The surface that this antibody Fv covers on its target, a DUF7768 domain-containing protein, spans a short strand, several loops and parts of nearby helices, with hydrophobic side chains set among charged and polar ones. Every structure and binding effect described here comes from computation, not experiment.

Target sequence: MQGEFVIIESPFKGNTPAEEAENIAYAKEAMRDSLYRGEAPFASHLLYPQMLDDANEHERRMGIEAGLLIGRSADRTVVYTDRGISPGMKQGIKRAEDEGRPVEYRSLYSSDRRQNDKN

Starting design: VH: EVQLVQSGAEVKKPGASVKVSCKASGYTRTNSIVHWVRQAPGQGLEWIGGIFPNDGNTFYRRKFQGRVTMTADTSTSTVYMELSSLRSEDTAVYYCARGRIVDPDDEYWGQGTLVTVSS VL: DVQVTQSPSSLSASVGDRVTITCRSSESVSPDNYKYQLSWYLHKPGKAPQLLIYEISNRASGVPDRFSGSGSGTDFTLTISSLQPEDFATYYCQQGSVRSWTFGQGTKVEIK

Binder residues are marked VH or VL and numbered sequentially along each chain, not by an antibody scheme. Unmarked residues belong to the target.

In the starting model, VH F52, VH I101 and VL V98 gather around T81, I85 and Y105, while VL Y34 lies along G84 to P87. VH CDR-H2 follows the target from E104 to D112, and salt bridges join VL E55 to K90 and VL R99 to D82. Each candidate is made from, and compared with, the best design so far, called the parent.

Against the parent, VL Y34->M/VL V98->L likely loses on binding by a wide margin. VL Y34, in CDR-L1, hydrogen-bonds to the K13 backbone and covers G84 to P87, while VL V98, in CDR-L3, rests on T81 and I85. Methionine lacks both ring and hydroxyl, a plausible cost, but the candidate has no reliable pose to confirm it.

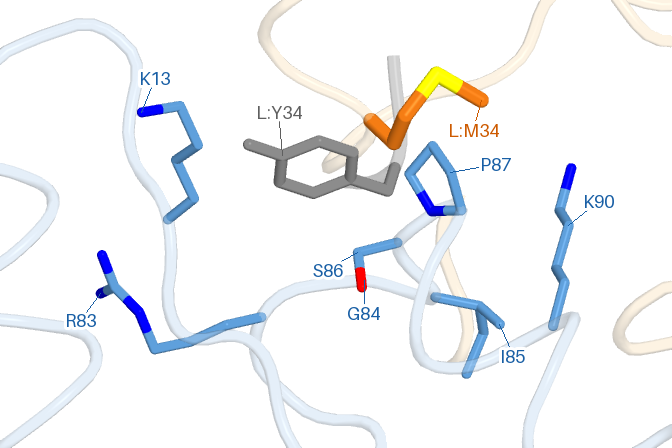
VL Y34->M overlaid on the parent's pose near K13 and G84 to P87, with the old side chain gray, the new one orange and target residues blue. In every panel, a dashed line is a polar contact in that particular model; the description keeps to bonds found in a majority of the models.

The VH N31->Y/VH N57->P/VL E55->D candidate is compared with the parent, and its predicted binding is worse. VH N31 only grazes V103 and Y105, but VH N57 hydrogen-bonds to the S107 backbone and VL E55 pairs with K90. Proline cannot make that hydrogen bond, and the shorter aspartate may fall short of the lysine, though the new contacts are uncertain.

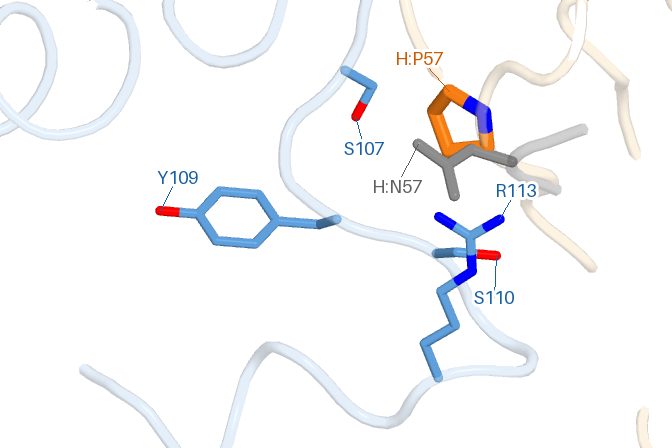
VH N57->P overlaid on the parent's pose beside S107, Y109 and S110.

Per the model, VH D55->S/VH V102->L probably impairs recognition of the target severely. VH D55 sits at the fringe of R37, R106 and S107, and VH V102, in CDR-H3, leans on the helix bearing K90 and I93. Leucine may crowd that helix, but without a dependable pose neither mutation can be singled out.

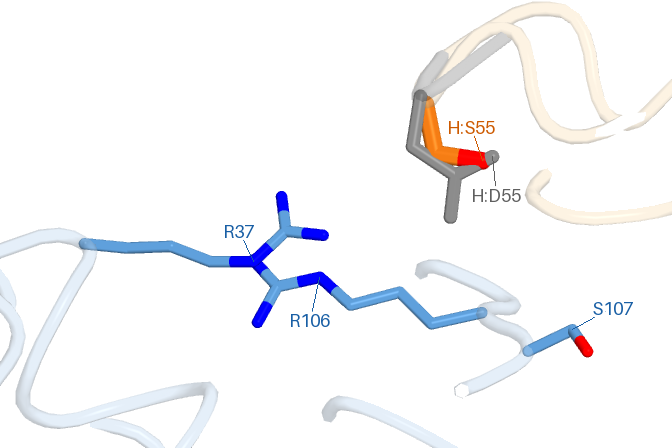
VH D55->S overlaid on the parent's pose near R37, R106 and S107.

Relative to the parent, VH F52->Y/VH I101->V likely loses heavily on binding. Both original residues touch Y105, with VH F52 also meeting T81 and VH I101 meeting I85. The candidate cannot be placed with confidence. An added hydroxyl may be hard to accommodate here, although the same patch also loses a methyl group.

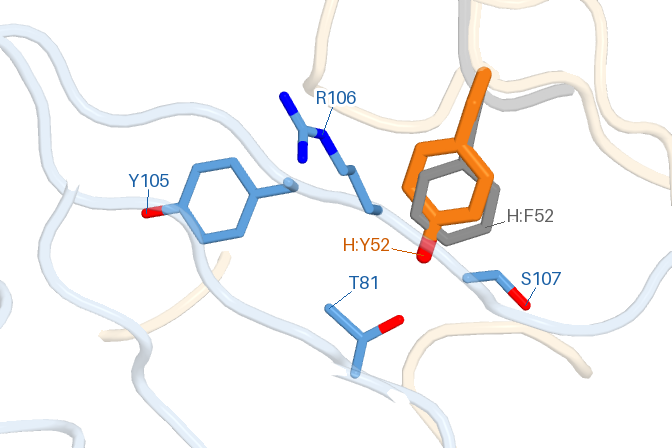
VH F52->Y overlaid on the parent's pose beside T81 and Y105.

The VH R29->F/VH N31->H candidate is assessed against the parent, and its computed binding is worse. These CDR-H1 residues merely brush the target, VH R29 at P102 and VH N31 at V103 and Y105. The new rings have no trustworthy placement, and such light contacts do not explain the loss.

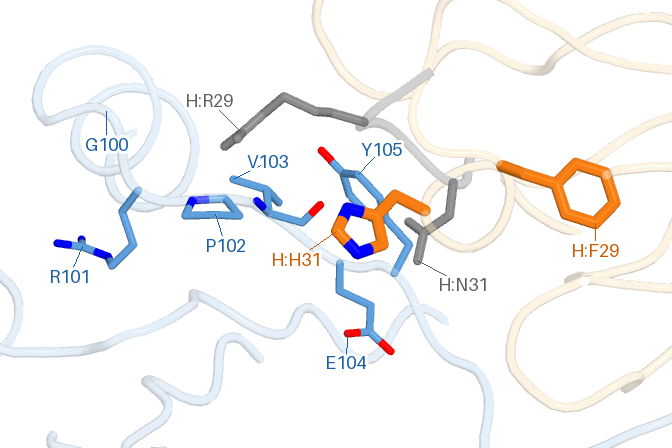
VH R29->F/VH N31->H near P102, V103 and Y105.

According to the model, VH D55->N/VL K35->P probably weakens recognition greatly. VH D55 is marginal to the interface, VL K35 only skims G84, and no clear pose emerges for their replacements. Proline restricts the backbone and could displace the neighboring VL Y34, but that is an inference.

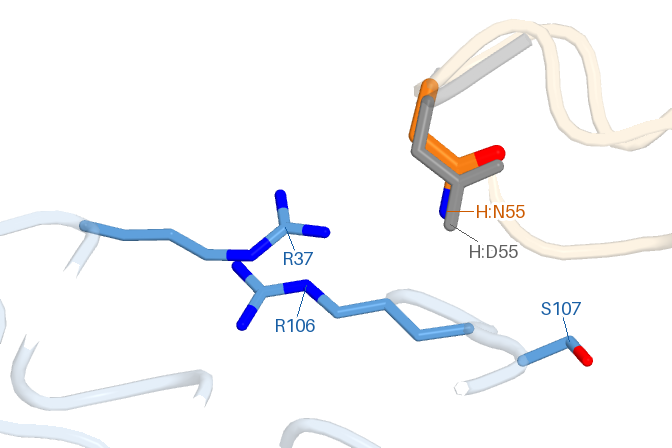
VH D55->N overlaid on the parent's pose near R37, R106 and S107.

Against the parent, VH N31->R/VH F59->L/VL V98->Q likely loses a great deal of binding. VH N31 makes little contact, whereas VH F59 lies against S107, Y109 and S110, and VL V98 against T81 and I85. Removing a ring and bringing an amide next to I85 could each erode packing, although the resulting geometry is unresolved.

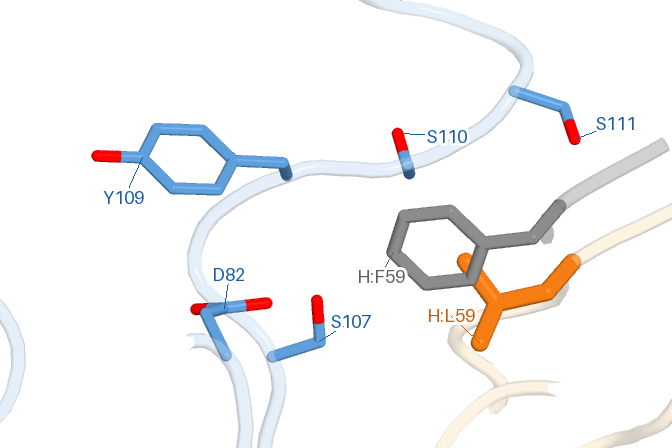
VH F59->L beside S107, Y109 and S110.

The VH N54->K/VH N57->S/VH T58->S candidate is weighed against the parent, and its predicted binding is far worse. In the parent's CDR-H2, VH N54 touches E104, VH N57 bonds to the S107 backbone, and VH T58 bonds to S110, S111 and D112. Changing them together may unsettle the loop. A lysine near acidic E104 looks attractive on paper, yet this combination yields no credible pose.

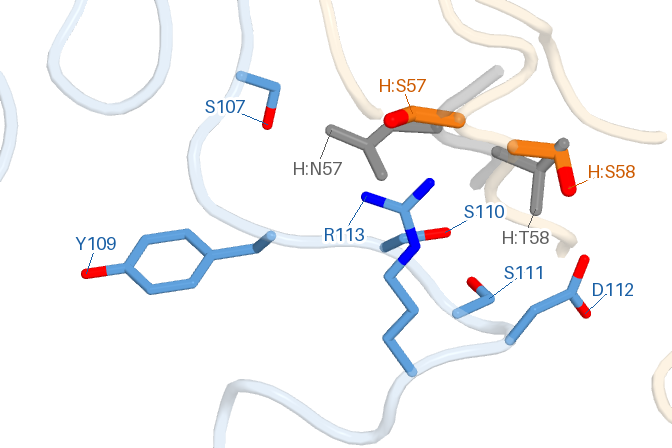
VH N57->S/VH T58->S overlaid on the parent's pose along S107, S110, S111 and D112.

Per the model, VL K35->Y/VL V98->L probably impairs recognition sharply. The mutations add bulk near G84 and against T81 and I85, and the bound arrangement becomes uncertain. VL V98->L has now appeared in two large losses, hinting at limited room there, though it has company both times.

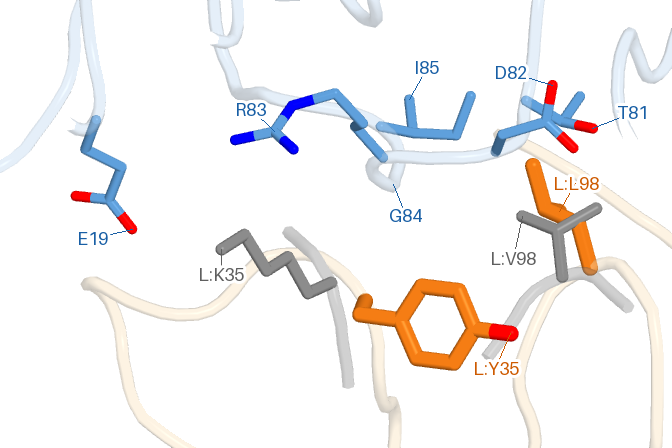
VL K35->Y/VL V98->L near T81, R83, G84 and I85.

Compared with the parent, VH I101->L/VL R99->Y likely loses badly on binding. Tyrosine cannot reproduce the salt bridge from VL R99 to D82, and leucine shifts the branch point of the side chain facing I85 and Y105. Either could matter, and there is no firm pose to tell them apart. The starting design remains the parent.

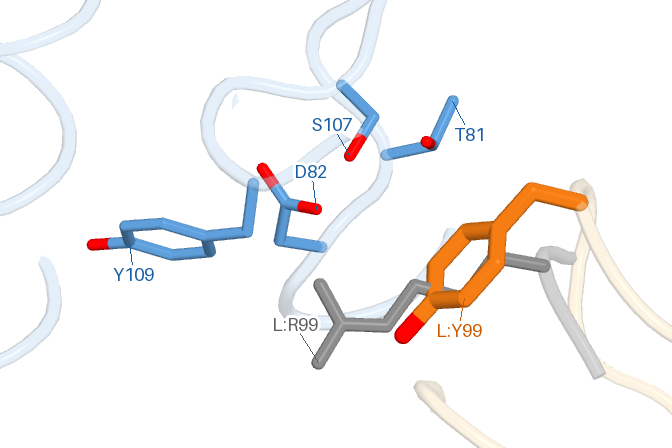
VL R99->Y near T81, D82, S107 and Y109.

The VH N54->L/VL K35->R candidate is compared with the parent, and its predicted binding is better. VH L54 rests on E104 as the asparagine does, while VL R35 lies against R83 where the lysine only skims G84. Elsewhere, VH D55 gains a hydrogen bond to the S107 backbone, VH N57 reaches Y109, and the VH T58 backbone adds a bond to S111. Arginine's broad guanidinium group and a better seated CDR-H2 may both contribute. This candidate becomes the parent.

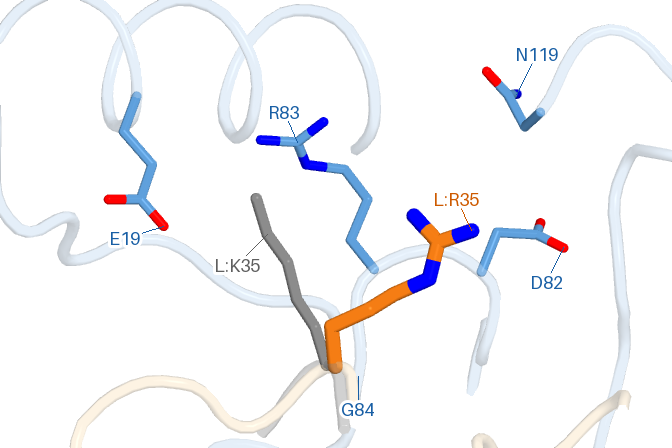
VL K35->R beside D82, R83 and G84.

In the model, VH D55->N/VH D105->E/VL R35->K probably damages recognition severely. In this parent VH D55 forms a salt bridge with R37 besides its bond to S107, VL R35 contacts R83, and VH D105 has no persistent partner. Removing the charge facing R37 while undoing the new arginine may account for the drop, but the candidate's own contacts cannot be established.

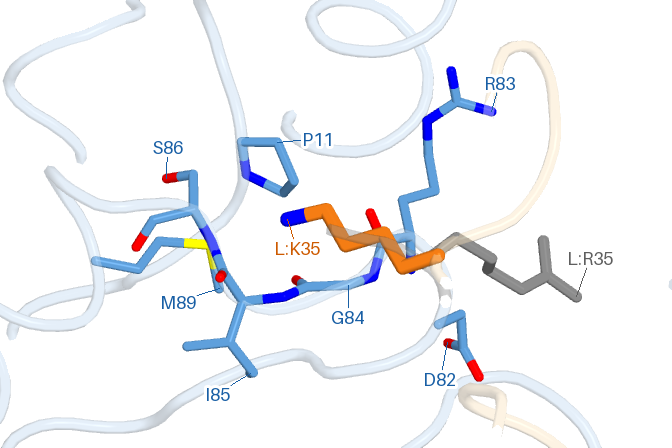
VL R35->K overlaid on the parent's pose near R83, G84 and I85.

Against the parent, VH F52->Y/VH L54->R likely loses on binding by a large margin. VH F52 here lies along Y105, R106 and S107, with VH L54 on E104, and neither replacement is reliably placed. Tyrosine at VH 52 and a positive charge at VH 54 have each now figured in two large losses, so both are suspect, though neither is isolated.

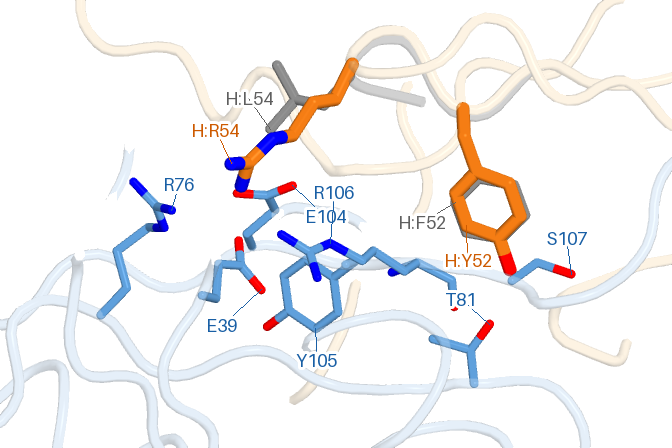
VH F52->Y/VH L54->R overlaid on the parent's pose along E104 to S107.

The VH I101->V/VL R99->N candidate is evaluated against the parent, and its modelled binding is better. VH V101 keeps the packing on I85 and Y105, and VL N99 replaces the D82 salt bridge with hydrogen bonds to T81 and D82. The gain comes even though VH D55 loses its bond to S107, VH N57 its contact with Y109, and VH T58 its backbone bond to S110. A compact amide may suit this loop, while valine preserves isoleucine's beta branching. Valine's acceptability here also points toward VH F52->Y as the trouble in their earlier pairing. Both mutations pass into the new parent.

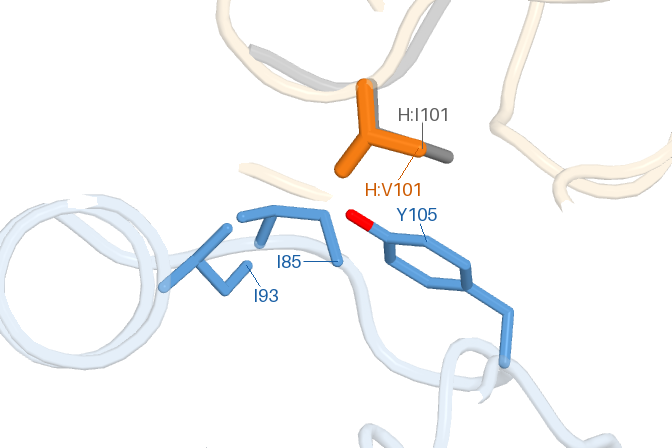
VH I101->V beside I85, I93 and Y105.

Per the model, VH D55->N/VH N57->S/VL D32->N probably enhances recognition of the target. VH N55 exchanges the R37 salt bridge for hydrogen bonds to E104 and the Y105 backbone, plausibly because an amide can donate where a carboxylate cannot. VH S57 gives up the S107 bond and only brushes S110 and D112. VL N32 settles against K13 and G14 instead of N15, which gains a bond from VL S30. Meanwhile VH F52 leaves S107, VH F59 leaves Y109, and VL Y34 loses a backbone bond to I85. Both VH mutations appear in earlier losses, so their value seems to depend on context. All three are carried forward.

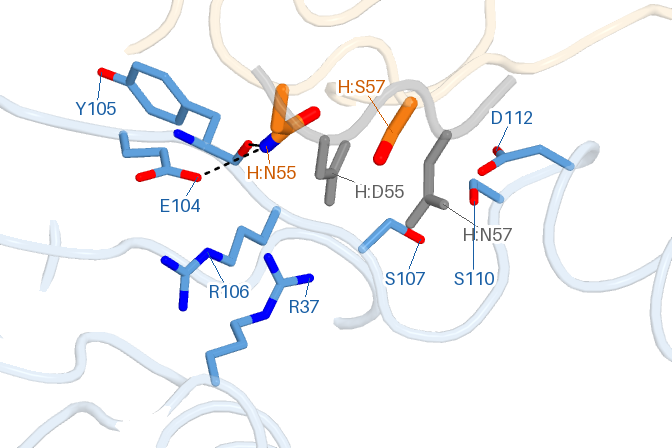
VH D55->N/VH N57->S near R37, E104, Y105, S107 and S110.

Relative to the parent, VH L54->N/VL N99->R likely loses heavily on binding. Both mutations restore starting residues, removing the leucine on E104 and the amide bonded to T81 and D82. No convincing pose results, but the loss suggests that at least one of those two residues actively helps the parent.

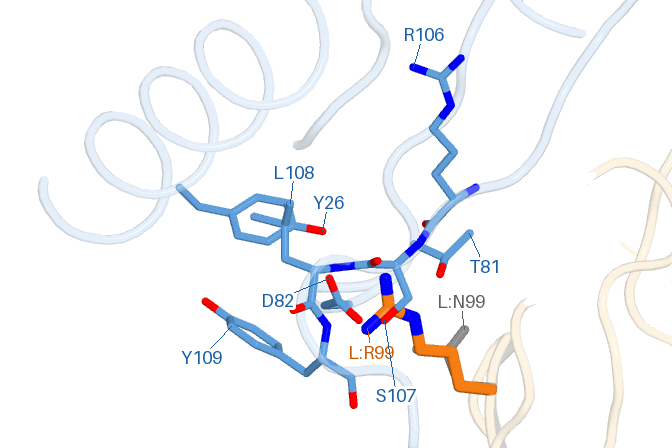
VL N99->R overlaid on the parent's pose near T81, D82 and Y109.

The VH R100->S/VH P104->D/VL N99->R candidate is set against the parent, and its predicted binding is far worse. VH R100 and VH P104 make no lasting contact with the target but may shape CDR-H3, and the VL N99 amide facing T81 and D82 is again removed. With the pose uncertain, loop shape and the returning arginine both remain possible causes.

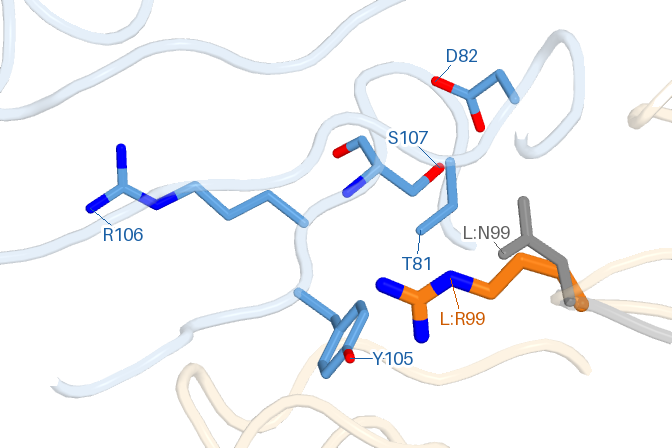
VL N99->R overlaid on the parent's pose near T81, D82 and Y105.

The best design overall is therefore the starting Fv with VH N54->L/VH D55->N/VH N57->S/VH I101->V/VL D32->N/VL K35->R/VL R99->N. It is predicted to bind far better than the start, with moderate confidence in the modelled interface.

Final design: VH: EVQLVQSGAEVKKPGASVKVSCKASGYTRTNSIVHWVRQAPGQGLEWIGGIFPLNGSTFYRRKFQGRVTMTADTSTSTVYMELSSLRSEDTAVYYCARGRVVDPDDEYWGQGTLVTVSS VL: DVQVTQSPSSLSASVGDRVTITCRSSESVSPNNYRYQLSWYLHKPGKAPQLLIYEISNRASGVPDRFSGSGSGTDFTLTISSLQPEDFATYYCQQGSVNSWTFGQGTKVEIK

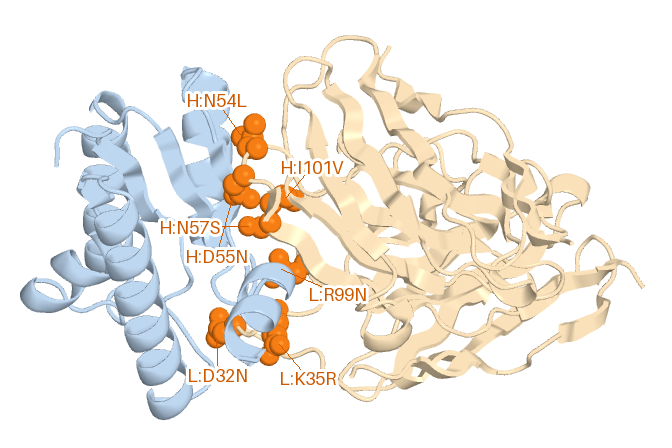
The whole final complex, with the target pale blue, the binder pale orange and side chains that differ from the start as orange spheres.

For this target, the predictions favor a closely fitted hydrophobic center over T81, I85 and Y105, made of phenylalanine at VH 52 and small beta-branched valines at VH 101 and VL 98. Around it they retain aromatic rings at VL 34, along G84 to P87, and at VH 59, on S107 and S110. The helix is held by VH V102 on K90 and I93, with salt bridges from VL E55 to K90 and VH R29 to E97, while the backbones of VH T58 and VH Y60 bond to S111.

At the acidic residues beside this center, they favor neutral amides: asparagine at VL 99 for D82 and T81, and at VH 55 for E104 and the Y105 backbone. Leucine at VH 54 on E104, arginine at VL 35 on R83 and asparagine at VL 32 by K13 and G14 complete the rim, so simple charge matching is a poor guide.

The predictions argue against tyrosine at VH 52, leucine at VL 98, VH 101 or VH 102, positive charge at VH 54, large side chains at VL 99, and proline at VH 57 or VL 35. Because every candidate combines mutations, these preferences are best supported in the combinations described.